Substitutions in a nanobody against FlgB

The target was the flagellar basal body rod protein FlgB from Planctomycetota, possibly a single domain of it.

Target sequence: MNLMSLITDNIAEILIKIVKFTQTRQKILIQNIINVQNPGFVPKELEVDEFSIVINNAVDEHIRNQRLVLHDTENIKFGHSGSIEVKPVVDEHGKKLLAQNQTEYIERQISKLWENSLNQKVAAELLRQKQGTIPIDY

Starting nanobody, numbered sequentially: QLQLVESGGGLVQAGGSMRLSCAASGTILFMVMGWHRQAPGKQRELVAKIRGGDTTYDDSVKGRFTISRDNTKNTVYLQMNSLKVEDTAVYYCAAVNQFSSEFSYWGQGTQVTVSS

The predicted pose of the binder on its target:
């Protein structure tokens, strides 16, 4: 079974949510980097563990019952049109690090940005592969 | 909770080959999967990592080991070729969600012993 046979319409919807989540996270991480010299800046982050749990549960539900279920969490709300609303939270670890070691703070933000970009690229490529599949209609 | 179970370990002659398998109890589609090893008296070290189709290897195993995954079977593999005595260790399968940088799920490990 090839990878394209795994990418059902439900999985494609999950991939769209992943792309949108990574887009929002990218903006937050860039702001954390740009504002490193601004006094009183408080770094933010998204609740990645909340999102991961929702995504994993949604894949499991699809495998078991062939239906898509995306449960809202405290910080993450899902909409019908493929929208996702993600509430940023204070990055407490980043806040402490910014106060103690600016170099290490920047290195962590860049590392997170790199990982986030890889997640976005993978999700986007899987979506392109599904959309590029031409059904044999005739 | 995602459960990981390794298999395929054992005794092998130096220069030989071995394939490790890691069966997951749930989907690994959006997981970063890895193999770590711990030799006697040493710290656990990352051997190989796979994110989607992107692989990363420790320098000591580049060209000899290959990590791969089968998302339909929720299984990760480590093909080990040209084995050396220095590869003797307990090998652990590990997983983390794709948004985290630290492996959160670990198997119990499988022993690989390379004899000269």
């Amino acid at each position: 079974m090839n990878l394209m046979s795994l990418i059902t319409d439900n999985i494609a919807e999950i991939l769209i949510k992943i792309v949108k989540f990574t887009q929002t996270r990218q903006k937050i991480l860039i702001q954390n980097i740009i504002n490193v010299q601004n006094p009183g800046f408080v770094p933010k982050e998204l609740e990645v563990d909340e999102f991961s749990i929702v995504i994993n549960n949604a894949v499991d539900e699809h495998i078991r019952n062939q239906r898509l279920v995306l449960h809202d969490t405290e910080n993450i709300k899902f909409g019908h049109s493929g929208s996702i609303e993600v509430k940023p939270v204070v990055d407490e670890h980043g806040k402490k690090l910014l106060a103690q070691n600016q170099t290490e703070y920047i290195e962590r933000q860049i590392s997170k940005l790199w990982e986030n970009s890889l997640n976005q690229k993978v999700a986007a490529e899987l979506l392109r592969q599904k959309q590029g599949t031409i059904p044999i209609d005739y | 909770q995602l459960q990981l179970v390794e298999s395929g370990g054992g005794l092998v002659q130096a220069g030989g080959s071995m394939r490790l398998s890691c069966a997951a109890s749930g989907t690994i589609l959006f997981m970063v999967m890895g193999w770590h090893r711990q030799a006697p008296g040493k710290q656990r070290e990352l051997v190989a990592k796979i994110r989607g189709g992107d692989t990363t290897y420790d320098d000591s195993v580049k060209g000899r080991f290959t990590i791969s995954r089968d998302n339909t079977k929720n299984t990760v593999y480590l093909q080990m070729n040209s084995l050396k005595v220095e590869d003797t260790a307990v090998y652990y399968c590990a997983a983390v969600n794709q948004f985290s940088s630290e492996f959160s799920y670990w198997g119990q490990g499988t022993q690989v012993t390379v004899s000269s």

All structures and changes in binding were computed, and none was checked by experiment.

The first variant combined L29G, R51Y, G52R and F99T. In the starting binder, Arg51 of CDR2 formed a salt bridge with target Glu115, a hydrogen bond with Asn119 and a contact with Leu118, while Phe99 of CDR3 lay against target Phe21, Val48, Phe51 and Asn119. Binder Leu29 and Gly52 only grazed target Ile11 and Val122, respectively. Introducing these substitutions gave a decline in predicted binding. The variant could not be placed reliably on the target. Threonine was probably too small and polar to cover the hydrophobic patch, though any of the four changes could have contributed.

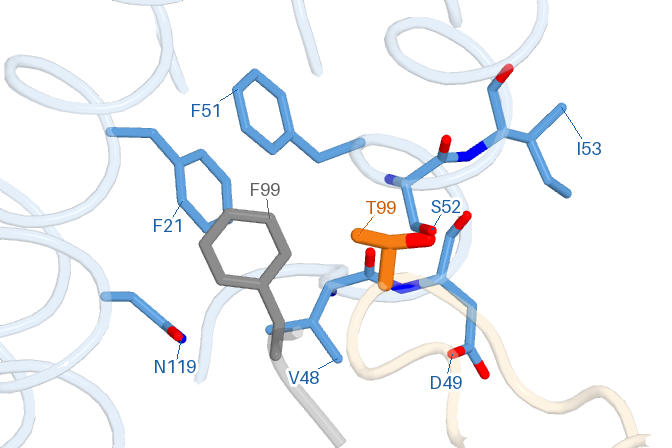
F99T overlaid on the earlier pose near target Phe21, Val48 and Phe51, with the old side chain gray, the new one orange and target residues blue. Dashes in these pictures mark polar contacts in a single prediction; the discussion ignores those that don't recur across predictions.

The next variant carried F30I, G52M, D54G and N97T. Binder Phe30, in CDR1, had covered target Ile14, Leu15, Ile18, Ile55 and Val59, and binder Asn97 had rested on target Ser52. Gly52 and Asp54 had only brushed the target. Modeling suggested that the binder lost affinity, so the starting design remained the baseline. No dependable pose emerged, but isoleucine may have been unable to span the aliphatic surface that the ring had covered.

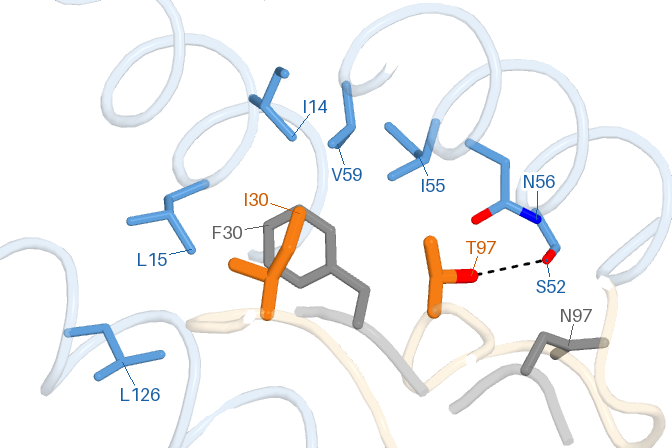
F30I and N97T with target Ile14, Leu15, Ser52, Ile55 and Val59.

T27W and Q98Y enlarged two binder residues: Thr27, which touched target Val59, and Gln98, which lay against target Asn119 and made a backbone hydrogen bond to it. The pair was expected to weaken binding and was not kept. The model did not settle on a binding geometry. Crowding by either new ring was possible, but there were no contacts to show it.

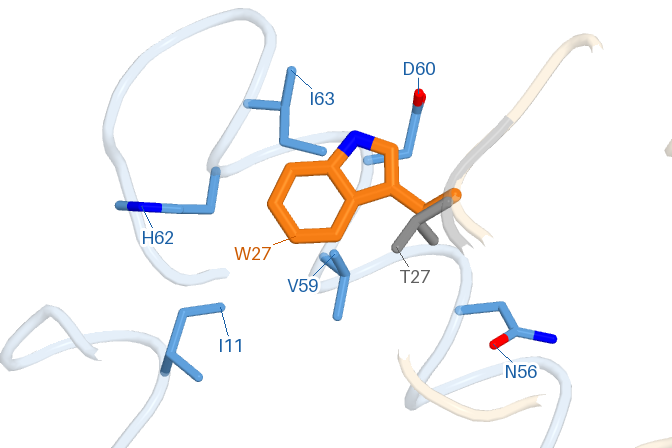
T27W overlaid on the earlier pose near target Asn56, Val59 and Asp60.

R51H and G53D both fell in CDR2, where Arg51 held the salt bridge to target Glu115 and Gly53 had no lasting contact. Against the baseline, predicted binding was stronger, and this variant became the new baseline. His51 gave up the salt bridge and settled against target Leu118, Asn119 and Val122, while Asp53 found no stable partner. Elsewhere, binder Asp54 reached target Leu118, and binder Asn97 gained a hydrogen bond to target Asn56. These contacts may have outweighed the lost ion pair, although neither substitution was tested alone.

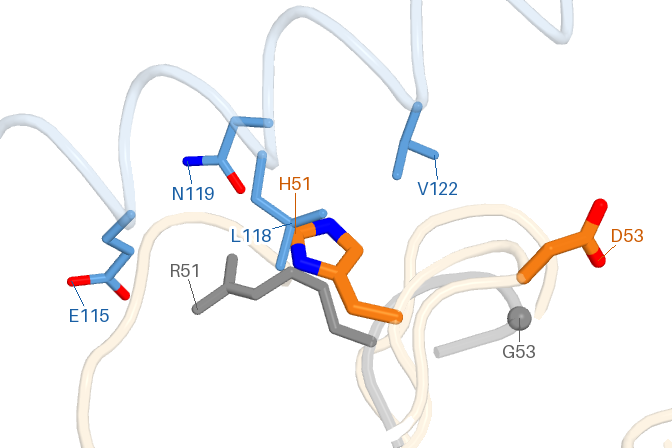
R51H and G53D with target Glu115, Leu118, Asn119 and Val122.

F99R and S101T followed in CDR3. Binder Phe99 now sat among target Ile18, Phe21, Thr22, Val48, Phe51, Ser52 and Asn119, whereas binder Ser101 hardly reached target Glu115. Introducing the pair brought a steep decline in predicted binding, and the baseline stood. No reliable pose was found. The likelier cause was the arginine, since burying a charge among mostly nonpolar side chains is costly.

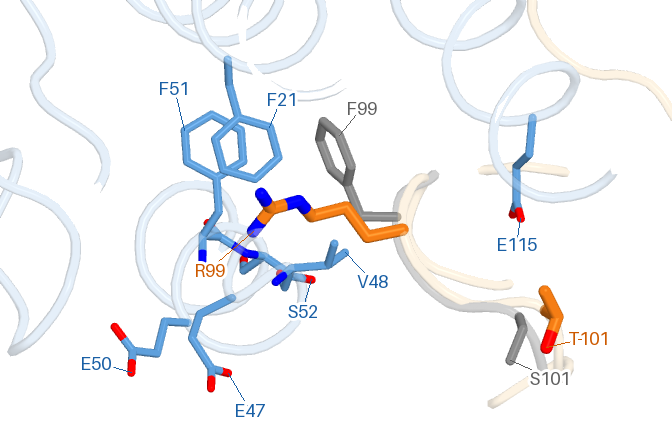
F99R and S101T overlaid on the earlier pose near target Phe21, Val48, Phe51 and Glu115.

Another variant combined F30H, D54G, N97R and S101G. Binder Phe30 had contacted target Ile11, Ile14, Leu15, Ile18 and Val59, and binder Asn97 had hydrogen-bonded to target Ser52 and Asn56. Asp54 had leaned on target Leu118, and Ser101 had skimmed target Glu115. Modeling suggested a large loss of affinity, and the variant was dropped. Its placement was uncertain, but a polar histidine plausibly suited the aliphatic patch poorly, and arginine may have been too long to reproduce the asparagine's hydrogen bonds.

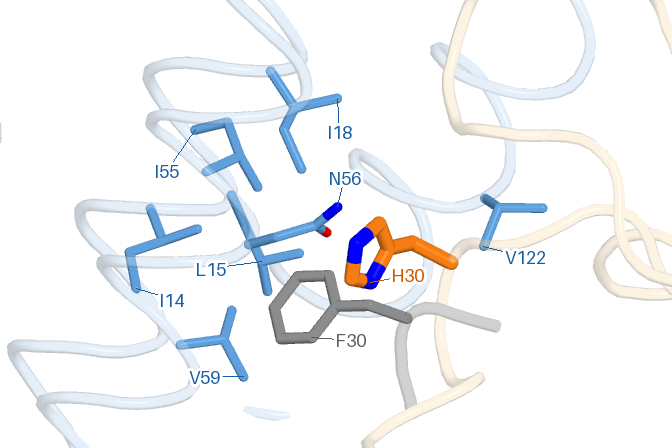
F30H with target Ile14, Leu15, Ile18 and Val59.

F30S and N97K altered the same hydrophobic contact and the same hydrogen bonds while leaving binder Asp54 and Ser101 in place. These two substitutions were expected to weaken binding greatly and were not retained. Again there was no trustworthy pose. Changing positions 30 and 97 was thus enough for a large predicted loss, probably in part because serine left the nonpolar patch uncovered.

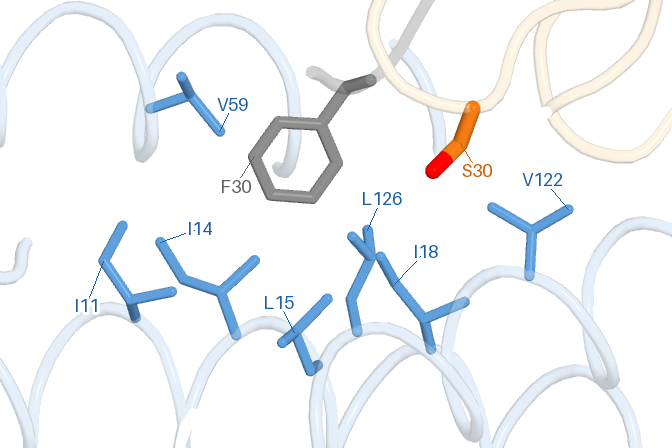
F30S with target Ile11, Ile14, Leu15, Ile18 and Val59.

H51R and D54R put two arginines into CDR2, where His51 had touched target Leu118, Asn119 and Val122, and Asp54 had touched target Leu118. Compared with the baseline, modeled binding was weaker, so the pair was set aside. Arg51 recovered its salt bridge to target Glu115 and its hydrogen bond to Asn119, and binder Arg54 lay along target Trp114 and Leu118. These apparently favorable contacts did not explain the decline.

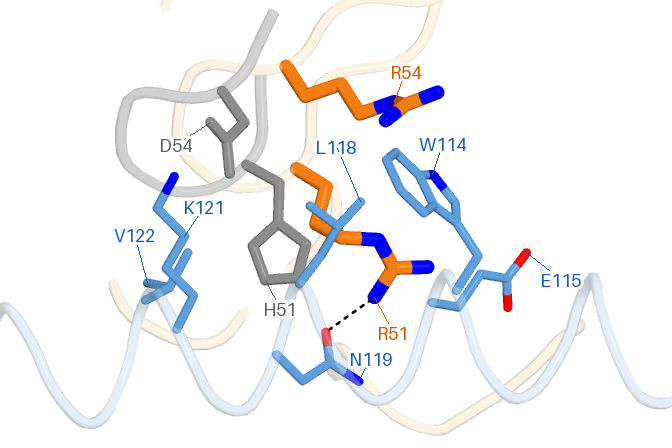
H51R and D54R with target Trp114, Glu115, Leu118 and Asn119.

H51R was then paired with S100R, replacing the same histidine and a CDR3 serine that scarcely met target Glu115. Introducing these gave a large improvement in predicted binding, and the variant became the baseline. Arg51 again engaged target Glu115, Leu118 and Asn119, while Arg100 lay against target Val48 and formed a salt bridge with Asp49. The pose shifted, bringing binder Thr27 against target Asn56 and Val59 with a backbone hydrogen bond to Asp60. Binder Phe30, Asp54 and Thr72 lost contact with target Ile11, Leu118 and Asn2, respectively. Because the preceding variant also carried H51R, the new ion pair at position 100 was a plausible source of the gain, though S100R was not isolated.

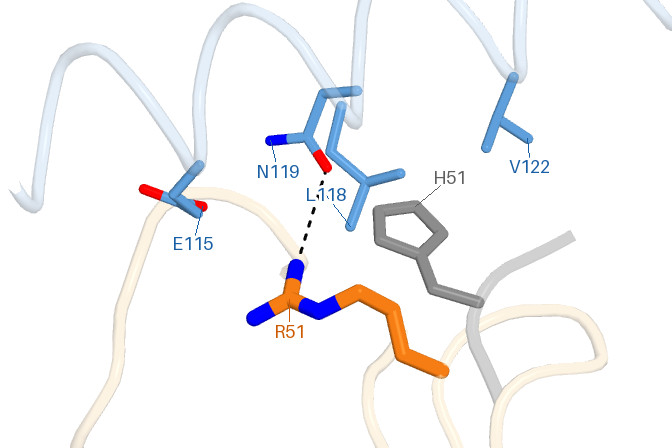
H51R with target Glu115, Leu118, Asn119 and Val122.

M31Y and Q98M came next. Binder Met31 had only a glancing contact with target Asn56, and binder Gln98 still engaged target Asn119. Modeling suggested that the binder retained about the same affinity, and the baseline was unchanged. Tyr31 remained peripheral, while Met98 kept the backbone hydrogen bond and also reached target Val122. A shift in pose brought binder Leu29, Phe30 and Asp54 against target Leu126, Ile11 and Leu118, respectively, but detached Thr27 from target Asn56 and Val59 and broke its hydrogen bond to Asp60. The gains and losses may have canceled.

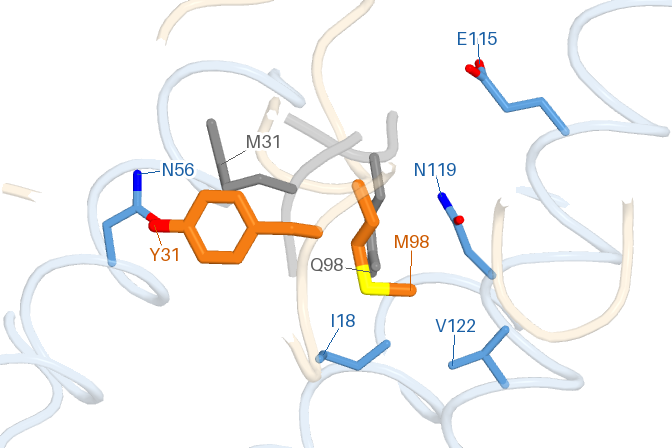
Q98M and M31Y with target Ile18, Asn56, Asn119 and Val122.

F30V and F99I exchanged two rings for smaller, branched side chains. Binder Phe30 had covered target Ile14, Leu15, Ile18, Ile55 and Val59, and binder Phe99 had met target Phe21, Val48, Phe51 and Asn119. The exchange was expected to weaken binding and was not adopted. Val30 reached only target Leu15, and Ile99 touched target Ile18, Phe21 and Phe51. The binder moved, losing Thr27 contacts as its Gln1 and Leu2 met the target around Asp60 and Ile63. Hydrophobicity alone seemed insufficient, with a broad ring probably needed at one or both sites.

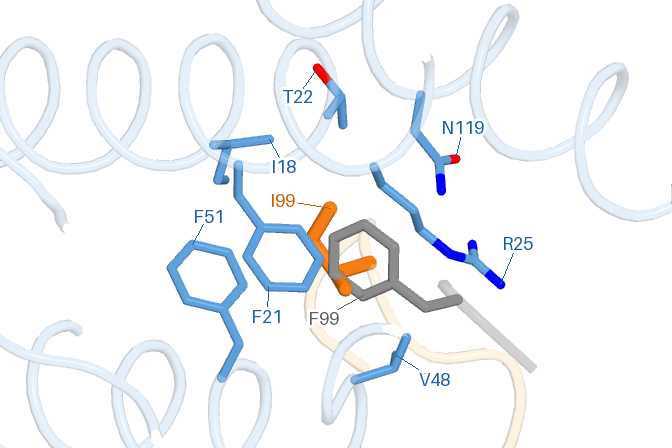
F99I with target Ile18, Phe21, Val48 and Phe51.

R51Y and F99M replaced the arginine paired with target Glu115 and the ring beside target Phe21, Val48 and Phe51. Relative to the baseline, predicted binding was far weaker, and neither was kept. Tyr51 contacted target Leu118, Asn119 and Val122 and hydrogen-bonded to Asn119, while Met99 touched only target Phe51 and Ser52. The pose shifted, pulling binder Thr27 away from target Asn56 and Asp60. An earlier variant with His51 had tolerated losing the salt bridge, so poorer packing at position 99 was the likelier explanation.

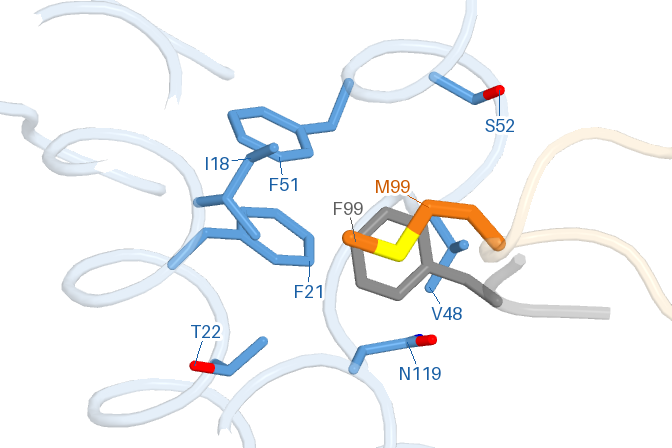
F99M with target Phe21, Val48, Phe51 and Ser52.

G52Y, D54Y, T56D and Q98F were made together. None of the three CDR2 residues had a persistent target contact in the baseline, and Gln98 engaged only target Asn119. Introducing the set produced a large improvement in predicted binding, and all four were carried forward. Tyr52 lay against target Met1, Leu118 and Val122 and hydrogen-bonded to Asn119. Tyr54 covered target Leu118, while binder Asp56 remained without a steady partner. Phe98 preserved the interactions with target Asn119 and added Ile18 and Ile55. Binder Asn97 gained a hydrogen bond to target Ser52, and Phe99 traded target Asn119 for Thr22. The new rings probably buried more nonpolar surface, but their separate contributions were unresolved.

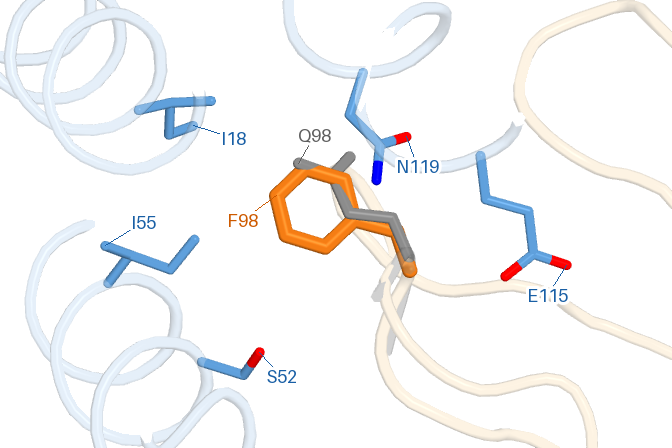
Q98F with target Ile18, Ile55 and Asn119.

A further variant carried Y52F, D53E, F99T and R100H. Binder Tyr52 had the hydrogen bond to target Asn119, Asp53 touched target Met1, and Phe99 covered target Phe21, Thr22, Val48 and Phe51. Binder Arg100 paired with target Asp49 while lying near the like charge of target Arg108. Modeling suggested a severe loss of affinity, and the baseline held. No credible pose was obtained. F99T had also appeared in the unfavorable first variant, making it a suspect, but removing the tyrosine hydroxyl or the arginine could have added to the loss.

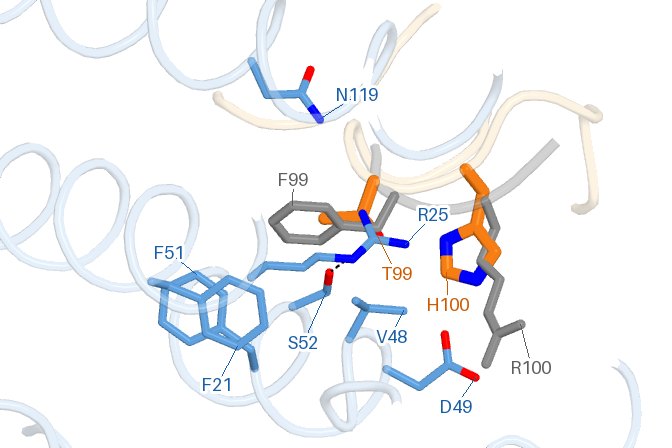
F99T and R100H with target Phe21, Val48, Asp49 and Phe51.

Y52G and Y54F changed the two new CDR2 tyrosines. Both had rested on target Leu118, and Tyr52 had also engaged target Met1, Asn119 and Val122. The pair was expected to weaken binding and was not kept. Gly52 merely grazed target Val122, whereas Phe54 contacted target Leu118, Lys121 and Val122. Binder Arg51 regained its hydrogen bond to target Asn119, and Phe99 lost target Thr22. Since position 54 remained well packed, the decline probably reflected the missing Tyr52 side chain.

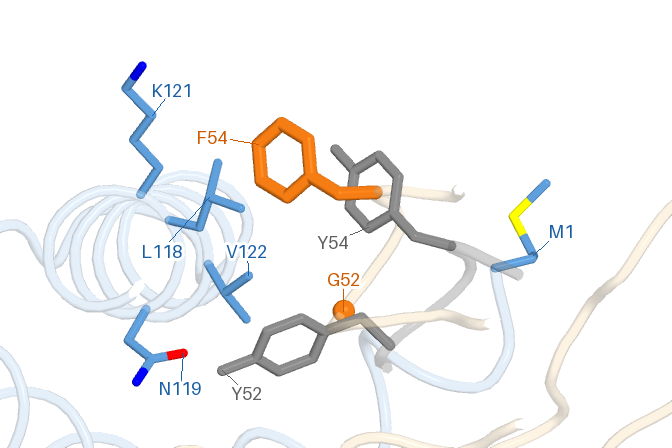
Y52G and Y54F with target Met1, Leu118, Asn119, Lys121 and Val122.

The best design overall differed from the start by G52Y, G53D, D54Y, T56D, Q98F and S100R, with position 51 back at arginine. It was predicted to bind far better than the start, and its interface was modeled with confidence.

Final sequence: QLQLVESGGGLVQAGGSMRLSCAASGTILFMVMGWHRQAPGKQRELVAKIRYDYTDYDDSVKGRFTISRDNTKNTVYLQMNSLKVEDTAVYYCAAVNFFRSEFSYWGQGTQVTVSS

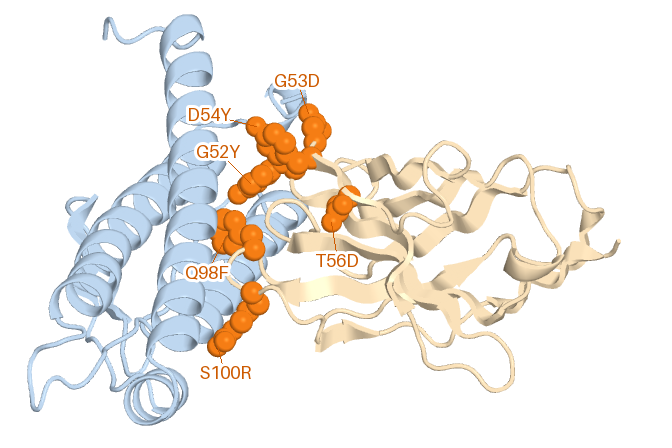
The final complex, with the target pale blue, the binder pale orange and side chains that differ from the start shown as orange spheres.

The predictions favored a binder that laid aromatic rings over the nonpolar faces of the FlgB helices. Binder Phe30 covered target Leu15, Ile18, Ile55 and Val59, and binder Phe99 covered target Phe21, Thr22, Val48 and Phe51. Phe98 added packing on target Ile18 and Ile55, while Tyr52 and Tyr54 covered the surface around target Leu118. The favored polar contacts were binder Thr27 with target Asp60, Asn97 with target Asp49 and Ser52, Tyr52 with target Asn119, and a positive Arg100 with target Asp49. The salt bridge from binder position 51 appeared dispensable, and there was no separate evidence for the aspartates at 53 and 56.

The predictions argued most consistently against replacing binder Phe30 or Phe99: every variant that did so fared worse, whether the replacement was aliphatic, polar or charged. Variants that replaced Asn97 also lost ground, and added bulk was not always welcome, as T27W with Q98Y showed. Because substitutions always came in groups, these preferences for individual positions remained inferences.